Designing a nanobody against holo-[acyl-carrier-protein] synthase

The target was a bacterial holo-[acyl-carrier-protein] synthase, the enzyme that attaches phosphopantetheine to acyl carrier protein. Its site was a mostly helical surface, with exposed hydrophobic side chains among many charged ones.

Target sequence: MVGVDLVEVGRIRDVASRFGDRFLKRVFTRRELEYCTGRRDPYPHLAARWAAKEAFVKALGAGFGRGIKWKDVELLPGGDRPYLVLSGRASELLGEGRAEVSISHTDSYAVAVVVIFPR

Starting nanobody: QVQLQESGGGLVQAGGSLRLSCAASGNTFIIFKMGWYRQAPGKEREFVASISLLGKAKYADSVKGRFTISRDNAKNTVYLQMNSLKPEDTAVYYCAVDVSDDDTLGEDSLYWGQGTQVTVSS

Structure prediction before any mutation:
Amino acid sequence: MVGVDLVEVGRIRDVASRFGDRFLKRVFTRRELEYCTGRRDPYPHLAARWAAKEAFVKALGAGFGRGIKWKDVELLPGGDRPYLVLSGRASELLGEGRAEVSISHTDSYAVAVVVIFPR
Amino acid sequence: QVQLQESGGGLVQAGGSLRLSCAASGNTFIIFKMGWYRQAPGKEREFVASISLLGKAKYADSVKGRFTISRDNAKNTVYLQMNSLKPEDTAVYYCAVDVSDDDTLGEDSLYWGQGTQVTVSS
Repeated sequence: MVGVDLVEVGRIRDVASRFGDRFLKRVFTRRELEYCTGRRDPYPHLAARWAAKEAFVKALGAGFGRGIKWKDVELLPGGDRPYLVLSGRASELLGEGRAEVSISHTDSYAVAVVVIFPR
Repeated sequence: QVQLQESGGGLVQAGGSLRLSCAASGNTFIIFKMGWYRQAPGKEREFVASISLLGKAKYADSVKGRFTISRDNAKNTVYLQMNSLKPEDTAVYYCAVDVSDDDTLGEDSLYWGQGTQVTVSS
């Protein structure tokens, strides 16, 4: 099962401008915000986290309206590459499966691909 | 646990300037909103300025154009540059920060500093 999401960084910037810290608190975990706001330009990194969450939900075929919260899908920096941490309803729906992620971004776009391997 | 250290207060003549600083410390938090409130003797504490995590500032009408709020996220520090000070600005200035990621917390859930005295003489 595979999901992909492409996000305009400017769209994330616009949403953050309109809704401020409320948007950030709703969508991103503390660890995600610590990483992103430590960057010179946080918006491509925030967009990449957004894209990873959307790509996971698409790969699962469940949508956020099925009790999956934005924060249930966490994208963290790893040694070699980023990885997903799943909790709550996202973890329950994944079950014994395994999710792999890859991301890329420019100043203008972020993309994430998630592949789910059933067990 | 959040610990706040305010500095920069003091005595200044009317028309002068001061720069307040507030450094937040602790190992396991993100600071969303940072801001300044003030309380003059016999008055209620009032809002002065705030700045969001990504840099959106708000000001009380009484200080617009004279005060500038800024923050340094690497240092978890908020600043208040106060120019063209008036005797009416005399107060204890309190740093306030919001470190909660819970959507249910309001402004009355802010963590508060001990305060720093600003006195503007005529």

All structures and binding effects described here were computed predictions, not measurements. Numbering runs sequentially along each chain, without an antibody scheme.

Initially, the nanobody's CDR1 and CDR2 loops lay against target L24, L33 and their neighbours, while CDR3 aspartates formed salt bridges with target K25, R26 and K71. Each mutant was made from the best design so far and compared with it. Swaps always refer to the binder.

1. T28G/F32I changed CDR1, where T28 grazed target R30 and E34, and F32 rested against target D21, K25 and L33. The predicted effect was neutral, and neither swap was kept. I32 no longer reached target L33, and G28 brushed only target R30. Binder N73 gained a hydrogen bond to the target T37 backbone and binder D108 a salt bridge with target K25, perhaps offsetting the loss.

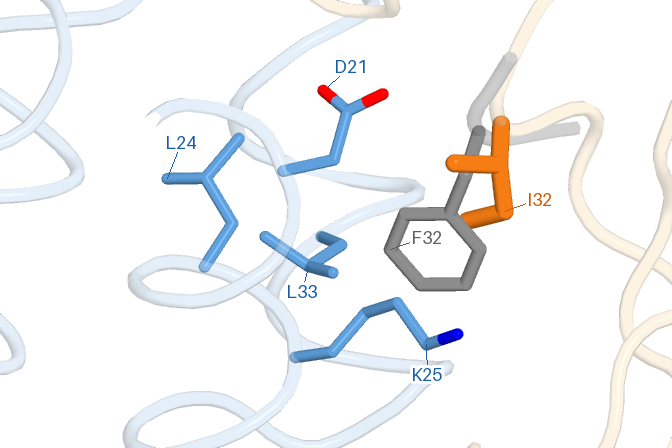
F32I is shown with target D21, L24, K25 and L33, with the old side chain gray, the new one orange and target residues blue. The close-ups each come from a single predicted structure, whose polar contacts are dashed; the text follows the consensus of the predictions, so the two can differ.

2. T28I/L53N replaced the same threonine and CDR2's L53, which lay against target L24 and T37 and hydrogen-bonded through its backbone to target D21. This mutant came out far behind in the prediction and was dropped. It could not be placed reliably on the target. Polar asparagine may suit the leucine's environment poorly, but the swaps were not tested separately.

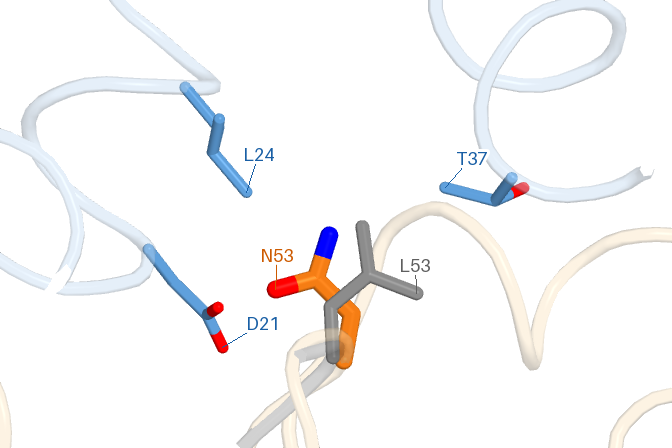
L53N is shown with target D21, L24 and T37, with the mutant laid onto the earlier pose.

3. D101G removed a CDR3 side chain that formed a salt bridge with target K71. The mutant came out level in the prediction and was not retained. G101 skimmed target D21, R22 and K25, while binder N73 gained a hydrogen bond to the target T37 backbone. The bridge seemed dispensable, as exposed ion pairs often are when water competes for both charges.

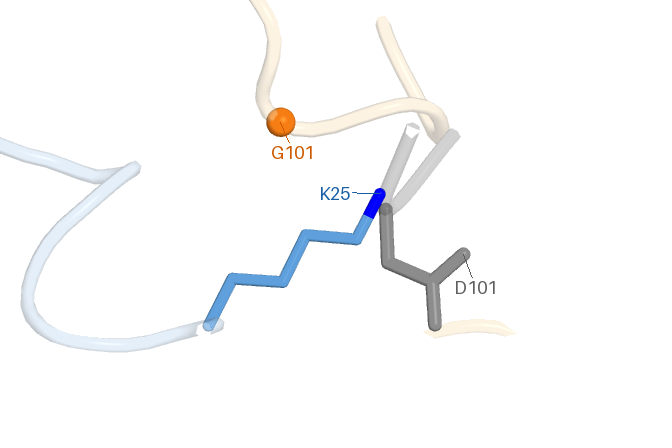
D101G is shown with target K25, with the old binder laid onto the new pose.

4. L53F put an aromatic ring in place of the leucine against target L24 and T37. By the model, it was far less likely to bind, so leucine stayed. No trustworthy binding pose emerged. Both residues are hydrophobic, which suggests that size and shape mattered here too.

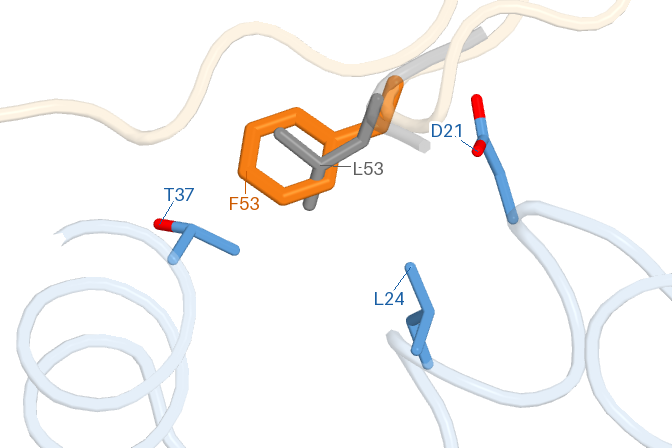
L53F is shown with target D21, L24 and T37.

5. L105K/G106I altered CDR3 positions that had no consistent contact with the target. The predicted effect was positive, and this became the best design so far. Both new residues only brushed target R22, which hardly explains the gain. Isoleucine may have stiffened the loop, or lysine may have suited an exposed position, but neither swap can be credited alone.

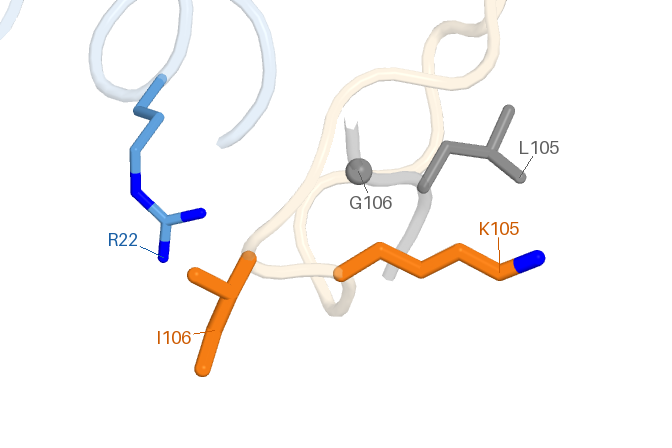
L105K/G106I is shown with target R22, with the old binder laid onto the new pose.

6. D101E lengthened the aspartate whose backbone now hydrogen-bonded to target K71. The prediction was essentially unchanged, and aspartate remained. E101 leaned against target R30 instead. Together with the glycine mutant, this suggested a position with little side-chain preference.

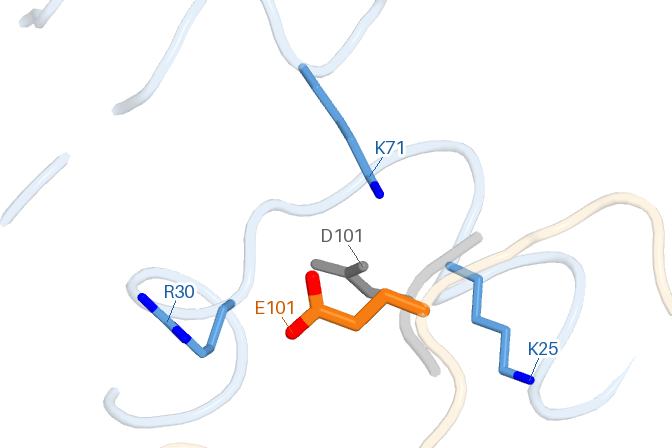
D101E is shown with target K25, R30 and K71.

7. D103P replaced a CDR3 aspartate that lay against target K25 and R26 and formed a salt bridge with the latter. The predicted effect was strongly negative, and the swap was discarded. P103 made no lasting target contact. Losing an acid beside these basic residues was a likely cause, though proline could also have distorted the loop.

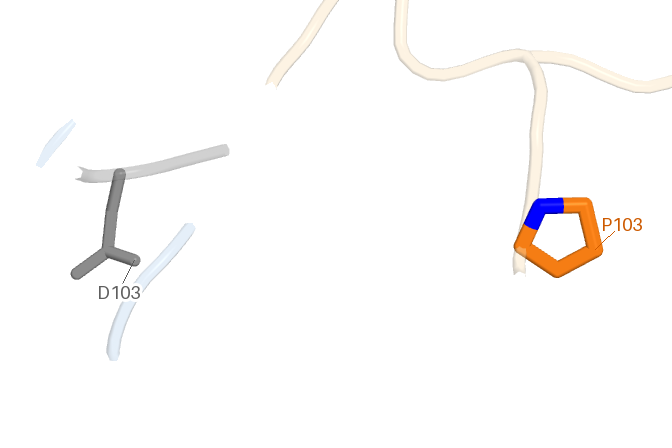
D103P is shown with the old binder laid onto the new pose and no target residue near enough to draw.

8. K56R exchanged a CDR2 lysine that hydrogen-bonded to the backbone of target S17. It came out neither ahead nor behind in the prediction, so lysine stayed. R56 made the same bond, presumably because either long, basic side chain can donate to a backbone carbonyl.

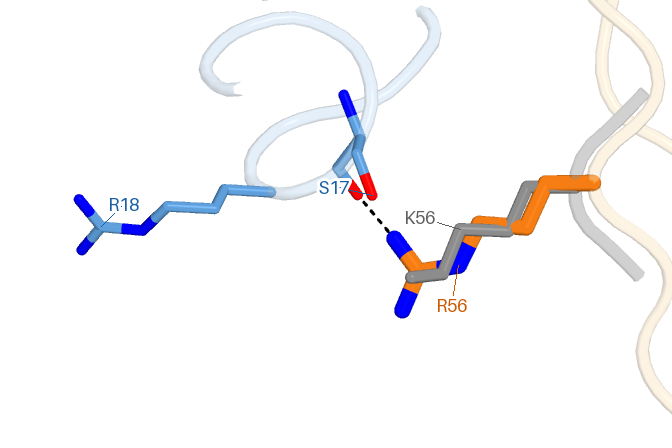
K56R is shown with target S17 and R18.

9. I30R introduced a charge in CDR1, where isoleucine nestled against target R30, L33 and E34. The mutant fell far behind in the prediction and was set aside. The binder's new arginine hydrogen-bonded to target T37 and the target E34 backbone and lay against target T37 and G38, leaving target R30 and L33. These polar bonds apparently could not replace a close hydrophobic fit.

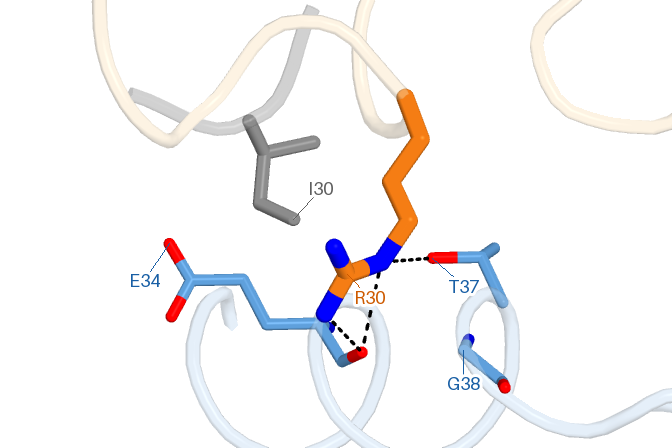
I30R is shown with target E34, T37 and G38, with the old binder laid onto the new pose.

10. T28Q lengthened the residue that grazed target R30 and E34. By the model, it was about as likely to bind, and it was not carried forward. Q28 only brushed target R30, consistent with a peripheral position contributing little.

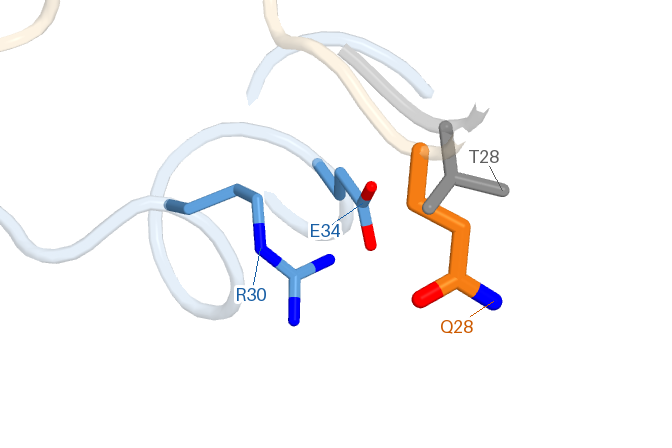
T28Q is shown with target R30 and E34.

11. S100P replaced a CDR3 serine whose backbone hydrogen-bonded to target K25. This mutant came out ahead in the prediction and became the best design so far. The backbone of P100 bonded to target R30 instead, and binder I106 settled against target K25 and R26, although binder D98 came near the like-charged target D21. Proline restricts backbone motion and may have held CDR3 in a better-fitting shape.

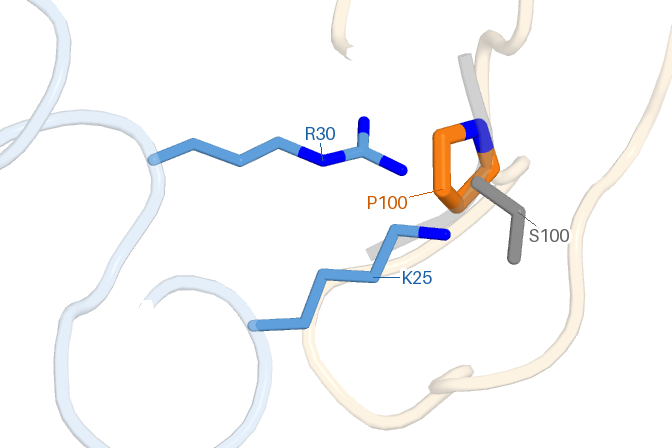
S100P is shown with target K25 and R30.

12. S52T added a methyl group to a CDR2 serine in slight contact with target D21. The predicted effect was large and negative, so serine was retained. T52 pressed against target D21, and binder D103 lost its contact with target T29 and its bond to the target R30 backbone. Binder T28 gained a backbone bond to target R30, and binder D98 no longer sat close to target D21. The extra bulk may have shifted the nanobody, disturbing CDR3.

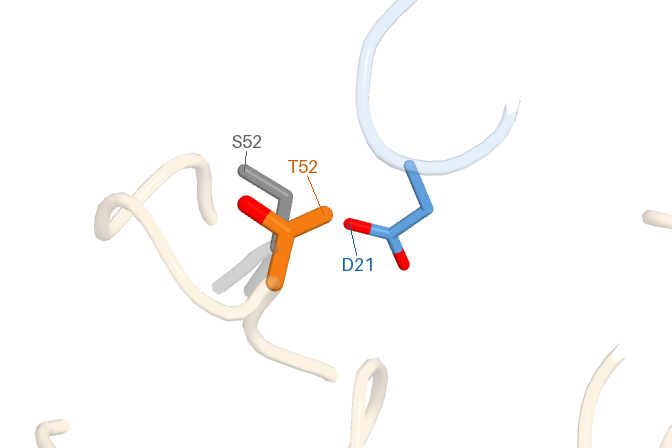
S52T is shown with target D21.

13. L53R/D102Q changed the leucine against target L24 and T37, and a CDR3 aspartate whose backbone bonded to target R30. The model made this mutant much less likely to bind, and both swaps were dropped. R53 kept the leucine's contacts and added a hydrogen bond to target T37, but Q102 disengaged, and binder D103 lost contacts with target T29 and R30. Either a charge beside target L24 or the loosened CDR3 could have been responsible.

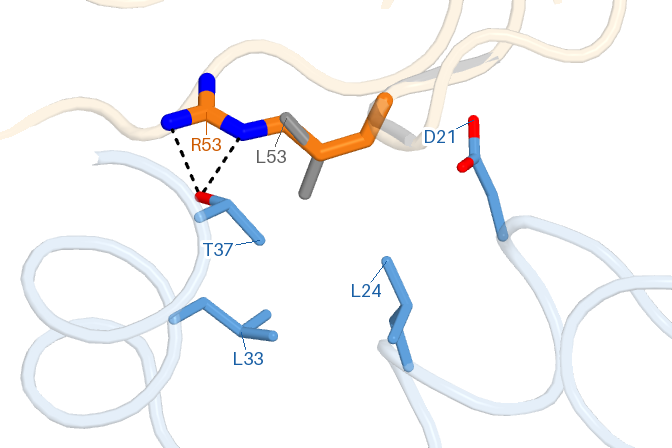
L53R is shown with target D21, L24, L33 and T37.

14. I30A/K33R shortened the isoleucine against target R30, L33 and E34 and replaced a CDR1 lysine whose backbone bonded to target D21. It came out far behind in the prediction and was not kept. R33 preserved that bond, whereas A30 reached only target L33. Lost packing seemed the likelier cause, although the arginine's effect was not isolated.

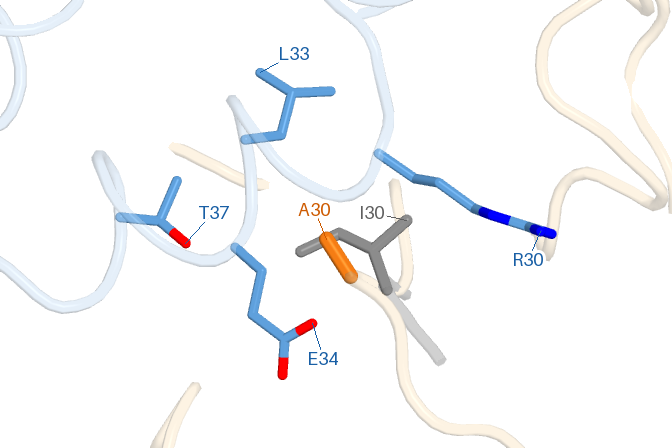
I30A is shown with target R30, L33, E34 and T37.

15. I30Q/D103L replaced that isoleucine again, along with the aspartate that now lay against target T29 and R30, formed a salt bridge and hydrogen bond with target R30, and bonded through its backbone to target K71. The predicted effect was sharply negative, and the mutant was discarded. Q30 retained target R30 and L33 but lost target E34, while L103 made no stable contact. Binder I106 left target R26, though binder T28 gained a backbone bond to target R30. Both swaps plausibly hurt, given the earlier single mutants at these positions.

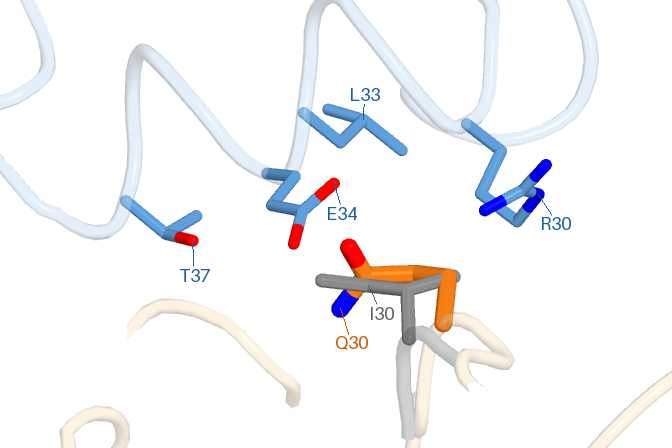
I30Q is shown with target R30, L33, E34 and T37.

16. L54A trimmed a CDR2 leucine that sat against target L24, P42 and Y43. By the model, binding became far less likely, and leucine stayed. The mutant's position on the target was too uncertain to interpret. Alanine was probably too short to cover this hydrophobic patch.

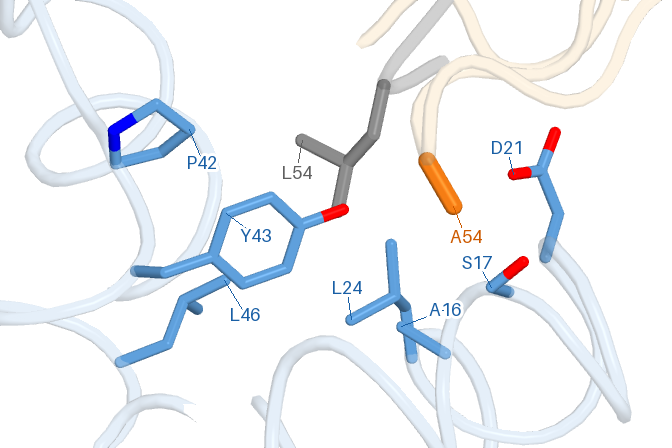
L54A is shown with target A16, S17, D21, L24, P42, Y43 and L46.

The best design overall carried S100P/L105K/G106I, all in CDR3. It came out far ahead of the starting nanobody in the prediction, with a confidently modelled interface.

Final nanobody: QVQLQESGGGLVQAGGSLRLSCAASGNTFIIFKMGWYRQAPGKEREFVASISLLGKAKYADSVKGRFTISRDNAKNTVYLQMNSLKPEDTAVYYCAVDVPDDDTKIEDSLYWGQGTQVTVSS

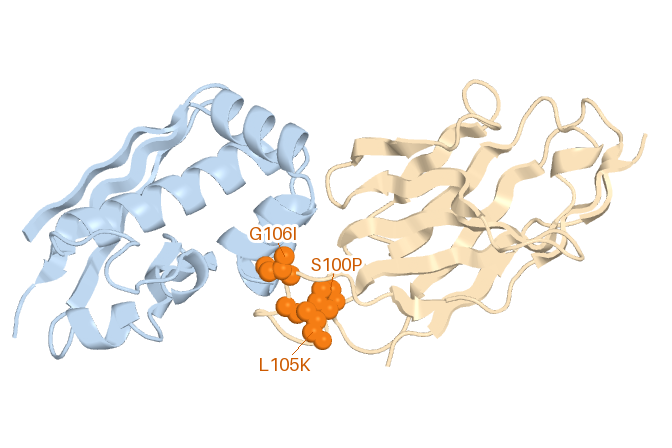
The final complex is shown with the target pale blue, the binder pale orange and side chains differing from the start as orange spheres.

For this target, the predictions favored aliphatic side chains of the right size: binder I30 against target R30, L33 and E34, binder L53 against target L24 and T37, and binder L54 against target L24, P42 and Y43. Binder F32 added packing, though a mutant with isoleucine there held level. Beside target D21, the small binder S52 was preferred to threonine.

In CDR3, they favored acidic D103 facing target R30, proline at 100, and K105 and I106 as a pair, with the isoleucine against target K25 and R26. Binder D98 and D108 formed salt bridges with target K25 but were never varied. Binder positions 28, 56 and 101 tolerated their single swaps without gain. The changes to avoid, by the model, were added bulk at binder positions 52 or 53, shortening at 54, a charge at 30, and loss of the acid at 103.